Reading a minibinder's interface with a formyltransferase

The surface this binder covers is largely a face of one target helix, with neighboring loops and a strand, where oily and aromatic side chains lie among charged ones. The target is phosphoribosylglycinamide formyltransferase 1 from Idiomarina xiamenensis 10-D-4, possibly just one domain of it. All structures here are computed, and so are the binding outcomes judged from them; nothing is measured.

Target sequence: MRILTAAFTRHYTGKLLNIHPSLLPKYKGINTHQRALDAGDEEHGVSVHFVTEELDGGPVILQAKIPIFAGDEADDLQQRVHEQEYRIYPLVIRWFCADRLRLVNEQVQLDGQTLGAQGYADE

Starting binder, 83 residues: WNEKKIKKLYKEAEKLKKKFEEAKKNGASEREIMKLLDEIVIVLLKISRAMGDEDYIMIQINITIQLVSFVLRARRYFKKQSQ

Here is the predicted structure of the unmutated complex.
Amino acid sequence: MRILTAAFTRHYTGKLLNIHPSLLPKYKGINTHQRALDAGDEEHGVSVHFVTEELDGGPVILQAKIPIFAGDEADDLQQRVHEQEYRIYPLVIRWFCADRLRLVNEQVQLDGQTLGAQGYADE
Amino acid sequence: WNEKKIKKLYKEAEKLKKKFEEAKKNGASEREIMKLLDEIVIVLLKISRAMGDEDYIMIQINITIQLVSFVLRARRYFKKQSQ
């Protein structure tokens, strides 16, 4: 989403979080809502991840899914994604502030457990 | 983007940042600090989303830096509380 220099991201390794409006690794970059619609996806979502040198490429911490309904437009997806962003971004930040979240060997650990590629499973 | 909505959000953000610093100064609990941090995160995210992805790249970078700053301040405060 935001573009930061490689030097900045290296300096703050393991301390930078970002929220991206797609189910990463799908739809890195911009215009994710329309790209999901154009692909005929049945679901869309948002990912919180650690920032590394690759834009939108750092390991995923947590994802939230939203449905795509027939007749949806990009603004419909955007609104549903915003609602999930406001829920999950503070949650991950709480984990980070409580020292529950760490980046170890390019993998995310939550409470000492290494997470899979999709991050923590939102129950 | 809507200048009126964004101005309102910036005013809210400044109010919350002041509350956050006063709460730390007054020895607020981790719960109280975390609640204020949640509100700061949400308002900053709303500002970011109201401006769009790339139209205001320098402002987006500034918002990101503010988030990092407040997250690290909270984490530092919690470490002091646990000592």

The binder's second helix lies along target residues H82 to R94, while its third reaches target L16, I93, F96, C97 and D99. Each mutant carries one or more swaps in the binder and is compared with the parent, the best design so far.

Mutant 1. What follows from L45F, in the second helix, together with the loop swap D53A? Prediction: binding is greatly reduced. The parent's L45 nestles against target E85, Y86 and Y89, while its D53 only grazes the target. The mutant cannot be placed reliably. A rigid ring may fit poorly where leucine sits, but the two swaps cannot be separated.

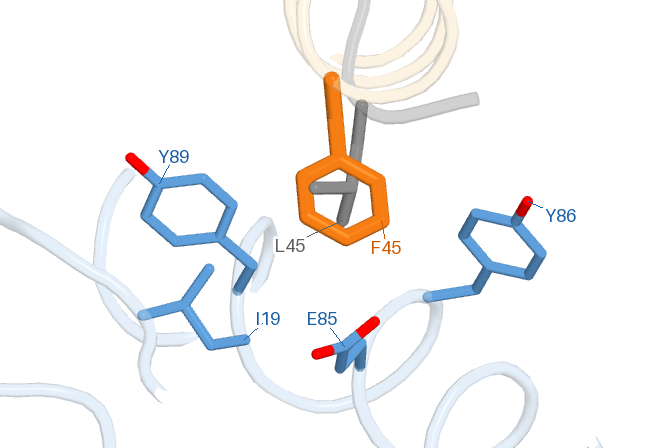
L45F near target I19, E85, Y86 and Y89, with the old side chain gray, the new one orange and the target's residues blue. Here and below, any dashes link polar atoms that lie close in one sampled model; some don't hold up in repeat predictions, and the text doesn't count them.

Mutant 2. How does V68I, in the third helix, fare? Prediction: binding is unchanged. Valine touches target L16, and isoleucine reaches F8 as well. This greasy patch seems to have room for another carbon without rewarding it.

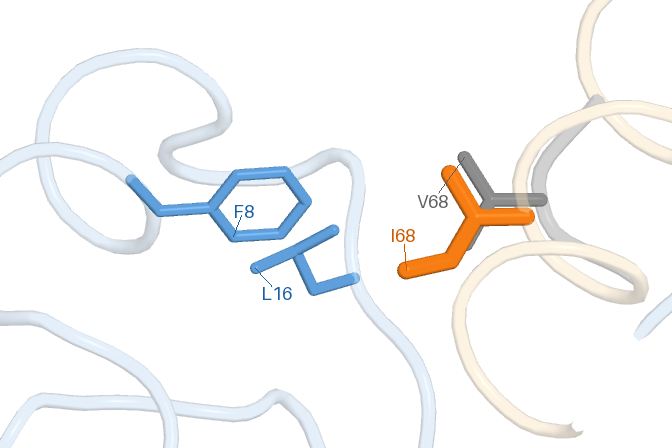
V68I beside target F8 and L16.

Mutant 3. What about L45W with the third-helix swap A74L? Prediction: the pair is harmful. Tryptophan keeps leucine's partners, adds target I19 and hydrogen-bonds to E85, but the binder sits differently. Position 74 loses its faint touch on target C97. Extra bulk at either site may force the shift, so added contacts need not mean a better fit.

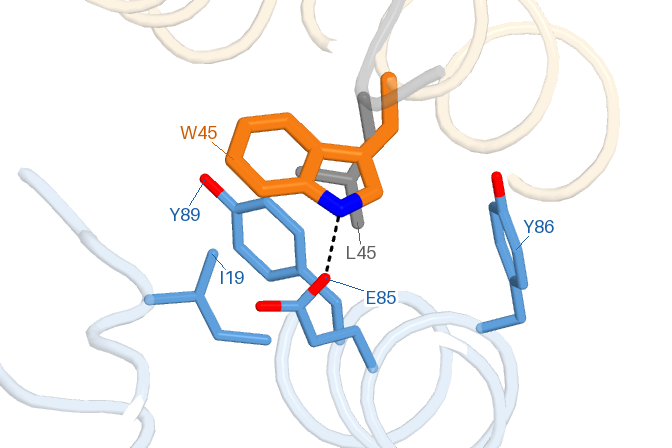
L45W among target I19, E85, Y86 and Y89.

Mutant 4. What does the loop swap E54Q do? Prediction: it is harmless. Glutamate leans on target I30, whereas glutamine finds no lasting partner. Neither that contact nor the charge appears to matter much.

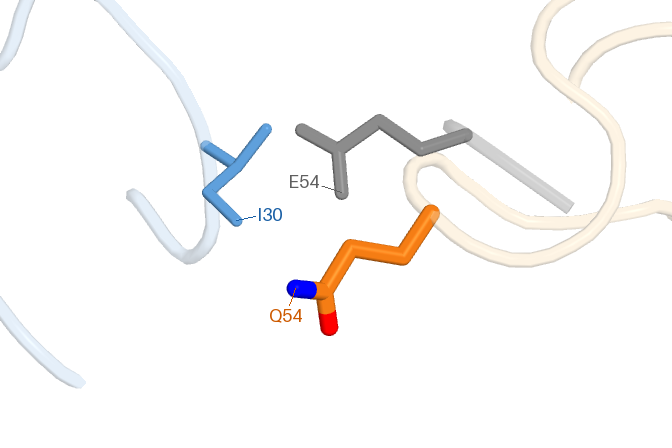
E54Q near target I30.

Mutant 5. And R75Q, in the third helix? Prediction: binding holds steady. Arginine lies against target F96 and C97 and forms a salt bridge with D99. Glutamine keeps those neighbors and hydrogen-bonds to D99 and the F96 backbone, which plausibly makes up for the lost charge pair.

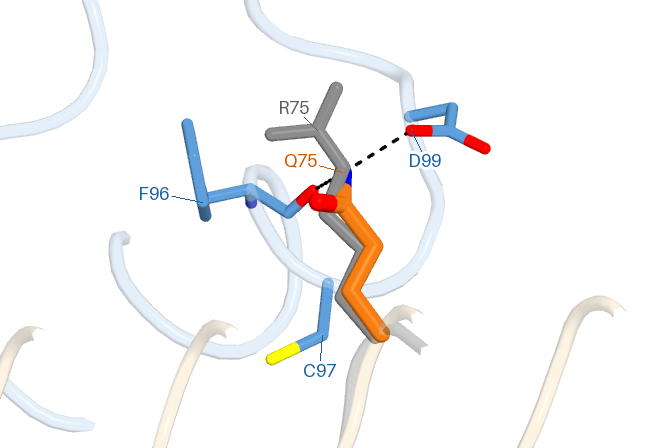
R75Q with target F96, C97 and D99.

Mutant 6. How does the second helix take I42F? Prediction: binding is unchanged. Isoleucine rests on target P90, and the ring spans both P90 and Y86. Elsewhere, binder L67 meets target Y89 and binder K79 pairs with target D99, while binder E54 leaves target I30. These shifts bring no net benefit.

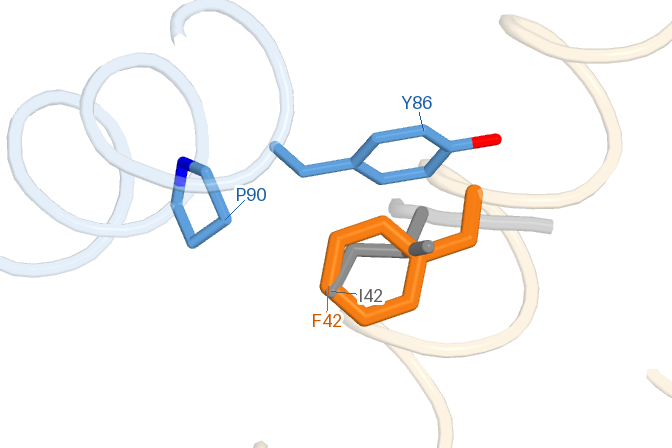
I42F beside target Y86 and P90.

Mutant 7. What comes of R49H, also in the second helix? Prediction: binding is improved. Arginine touches target H82 and E85, forming a salt bridge with the latter. Histidine stays against H82, adds Y86 and hydrogen-bonds to both E85 and Y86. Binder V41, I42 and M58 gain contacts with target P90, Y86 and R2 respectively, although binder E54 loses target I30. The compact polar ring may let the helix settle more snugly. This mutant becomes the parent.

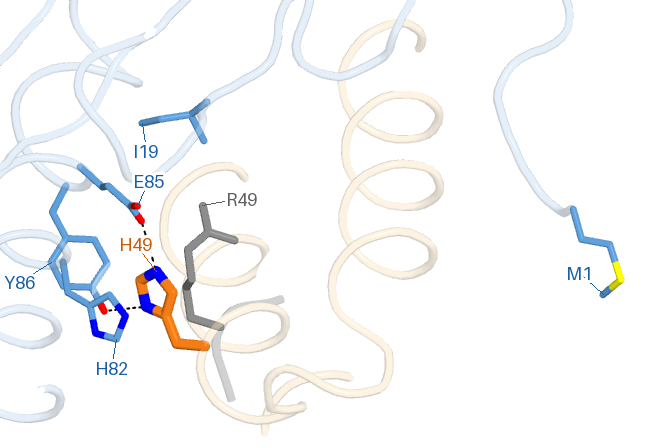
R49H with target M1, I19, H82, E85 and Y86.

Mutant 8. On this parent, what is the effect of R75K? Prediction: the swap is harmless. Lysine preserves the contacts with target F96 and C97 and the salt bridge to D99, and avoids arginine's close approach to the like-charged target R102. Binder M58, L72 and F78 lose contacts, however, perhaps offsetting any relief.

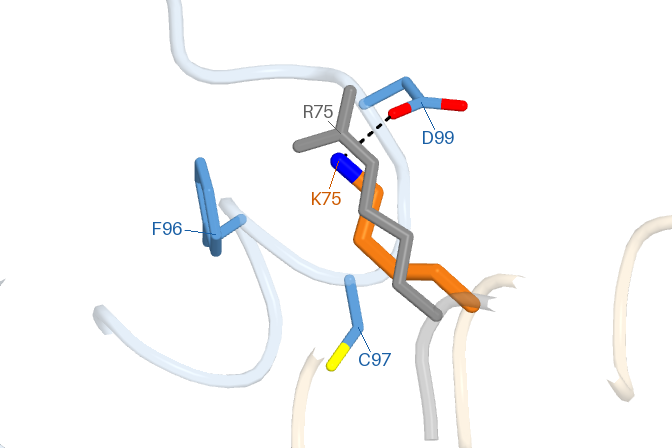
R75K with target F96, C97 and D99.

Mutant 9. What happens when D38E, in the second helix, accompanies V68I? Prediction: binding stays level. Glutamate retains aspartate's salt bridge to target R94 and also reaches P90. At position 68, isoleucine touches target Y12, K15 and L16, as valine does in this parent. Binder M34 gains target I93, but binder I65 loses target L4 and F8. The parent is kept.

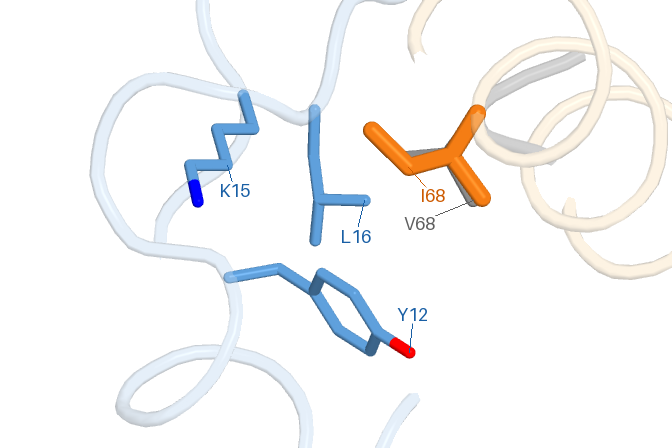
V68I against target Y12, K15 and L16.

Mutant 10. Where does F78W, late in the third helix, leave the design? Prediction: binding is unchanged. Phenylalanine touches target C97, and tryptophan moves to A98 instead. This edge of the interface seems to accept either ring.

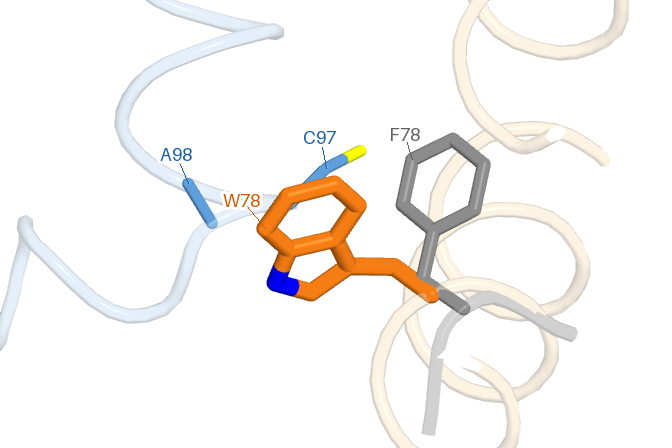
F78W near target C97 and A98.

Mutant 11. What about I57V, early in the same helix? Prediction: the swap is harmless. Isoleucine sits against target I30, which the shorter valine merely brushes. As with E54Q, contact with that target loop looks dispensable.

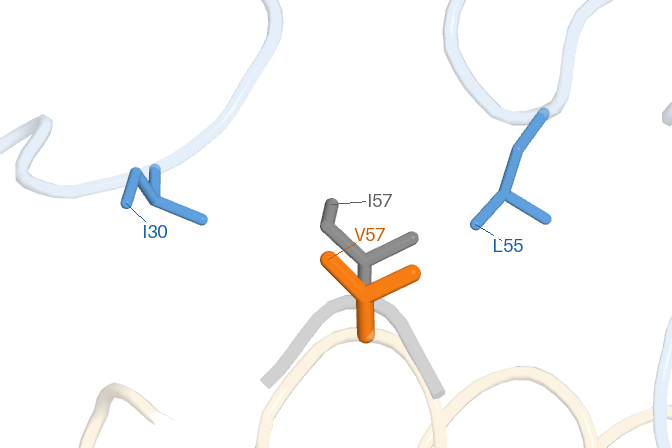
I57V near target I30 and L55.

Mutant 12. How do L37D and V68L, in the second and third helices, fare together? Prediction: binding is sharply reduced. Binder L37 covers target I93, whereas aspartate gives that up and only skims R94. Leucine at 68 loses valine's hold on target Y12, K15 and L16. Binder D38 gains target P90, but binder M34 loses target C97. A charge beside oily I93 is probably costly, though leucine's different branching may also contribute.

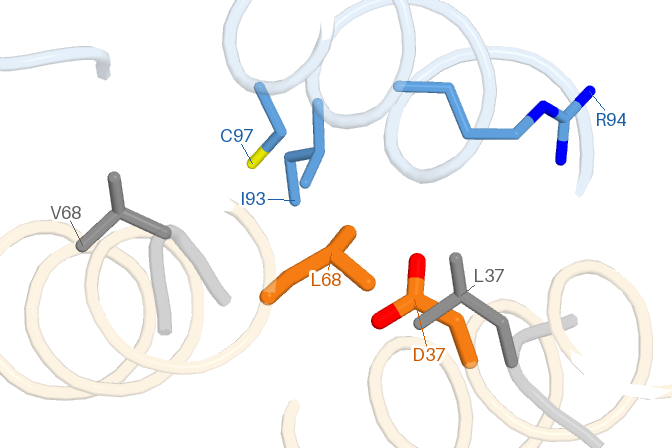
V68L and L37D with target I93, R94 and C97, the old binder laid onto the new pose.

Mutant 13. What does V71I do in the third helix? Prediction: binding is unaffected. Both side chains press on target I93 and F96, so the hydrophobic match persists. Binder D38 gains target P90, while binder I42 and L72 lose target Y86 and Y12 respectively.

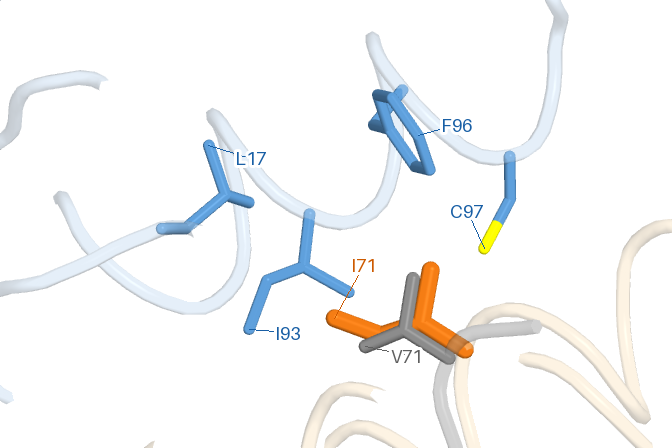
V71I among target L17, I93, F96 and C97.

Mutant 14. And the second-helix pair M34I and I42Y? Prediction: together they are harmless. Methionine touches target R94 and C97, and isoleucine keeps only R94. Tyrosine extends position 42 from target Y86 to P90, suggesting again that a ring fits here. Binder D53 gains a hydrogen bond to the backbone of target N31, and binder M58 leaves target R2.

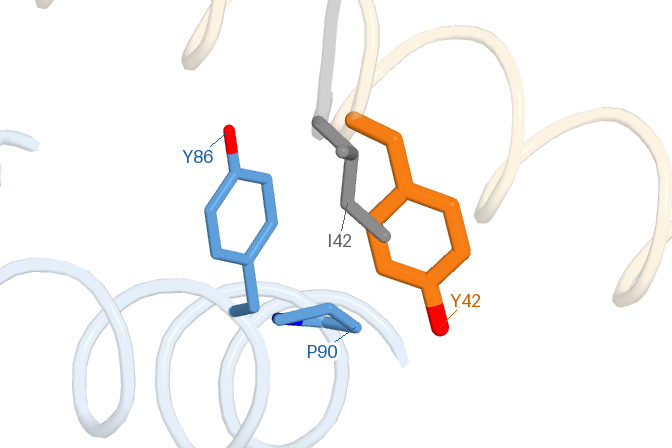
I42Y beside target Y86 and P90.

Mutant 15. What results from L37I with L45K? Prediction: the combination is very harmful. In the parent, these leucines cover target I93 and the E85, Y86 and Y89 cluster respectively. The mutant has no dependable placement to inspect. Burying lysine's charge among the tyrosines is a plausible cause, even with E85 nearby, but L37I is not tested alone.

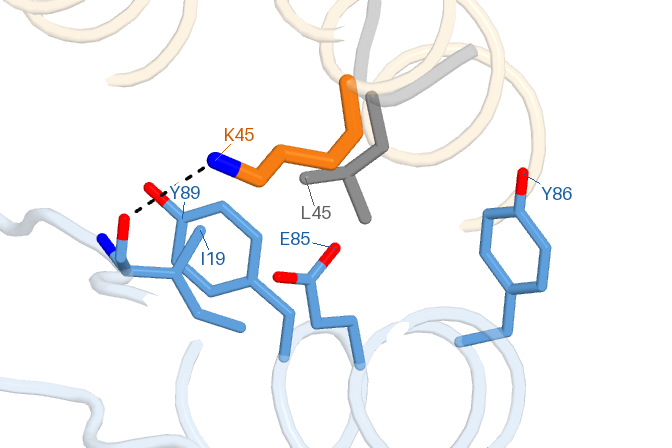
L45K near target I19, E85, Y86 and Y89.

Mutant 16. How does V41Y, in the second helix, do alongside I65V in the third? Prediction: binding is greatly reduced. The parent's V41 tucks between target Y89, P90 and I93, and its I65 meets target L4 and F8. No trustworthy arrangement emerges for the mutant. Tyrosine may be too large for valine's niche, although trimming position 65 could share the blame.

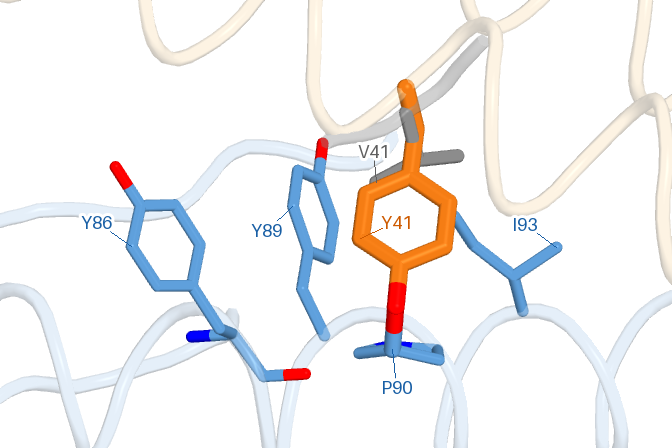
V41Y near target Y86, Y89, P90 and I93.

Mutant 17. What happens with W1M, at the binder's tip, together with D38E? Prediction: binding is improved. Neither tryptophan nor methionine makes lasting contact with the target. Glutamate keeps the salt bridge to target R94 and adds P90, while binder M34 gains target I93. The longer acid may fit better, yet the same gains accompany an unchanged outcome in mutant 9. The contacts do not explain the difference, and neither swap can take sole credit. Both are carried forward.

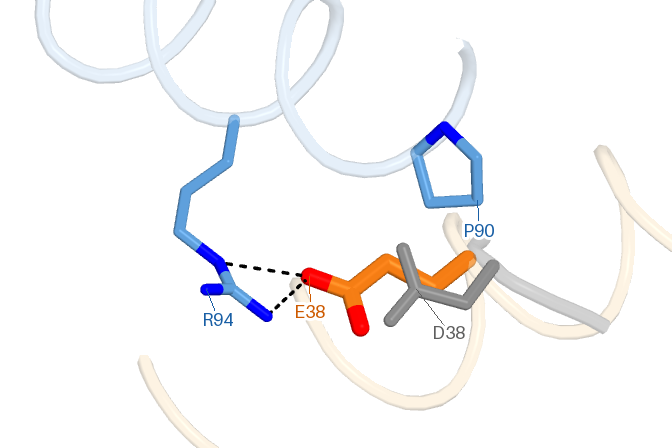
D38E with target P90 and R94.

The best design overall is mutant 17, which carries W1M, D38E and R49H. Its predicted binding is greatly improved over the start, and its interface is modelled with confidence.

Final binder: MNEKKIKKLYKEAEKLKKKFEEAKKNGASEREIMKLLEEIVIVLLKISHAMGDEDYIMIQINITIQLVSFVLRARRYFKKQSQ

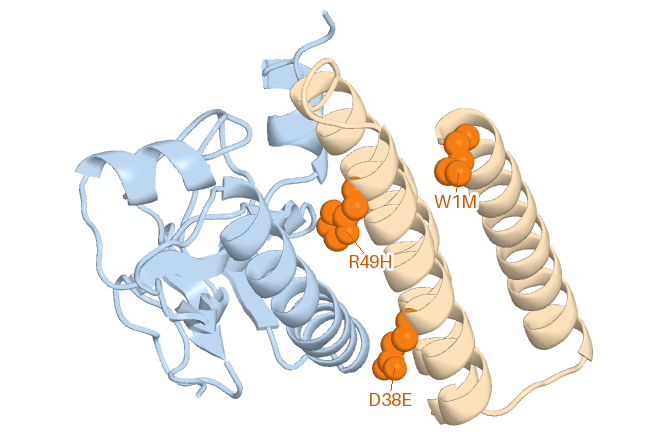
The whole final complex, with the target pale blue, the binder pale orange and the side chains that differ from the start as orange spheres.

What does this target want from a binder? The predictions favor a hydrophobic stripe of modestly sized side chains along its helix: binder L37 on target I93, binder V41 between target Y89, P90 and I93, and binder L45 against target E85, Y86 and Y89. They favor polar partners at the stripe's ends, with histidine at 49 hydrogen-bonding to target E85 and Y86, and an acid at 38 facing target R94.

On the third helix, the predictions accept valine or isoleucine at 68, against target Y12, K15 and L16, and at 71, against target I93 and F96. Arginine, lysine or glutamine can serve at 75 opposite target D99. Positions 42 and 78 take aromatic rings, and contact with target I30 appears optional.

The predictions argue against rings at 41 or 45, charges at 37 or 45, and possibly leucine at 68. Each of these warnings comes from a mutant with two swaps, so it remains an inference about the individual position.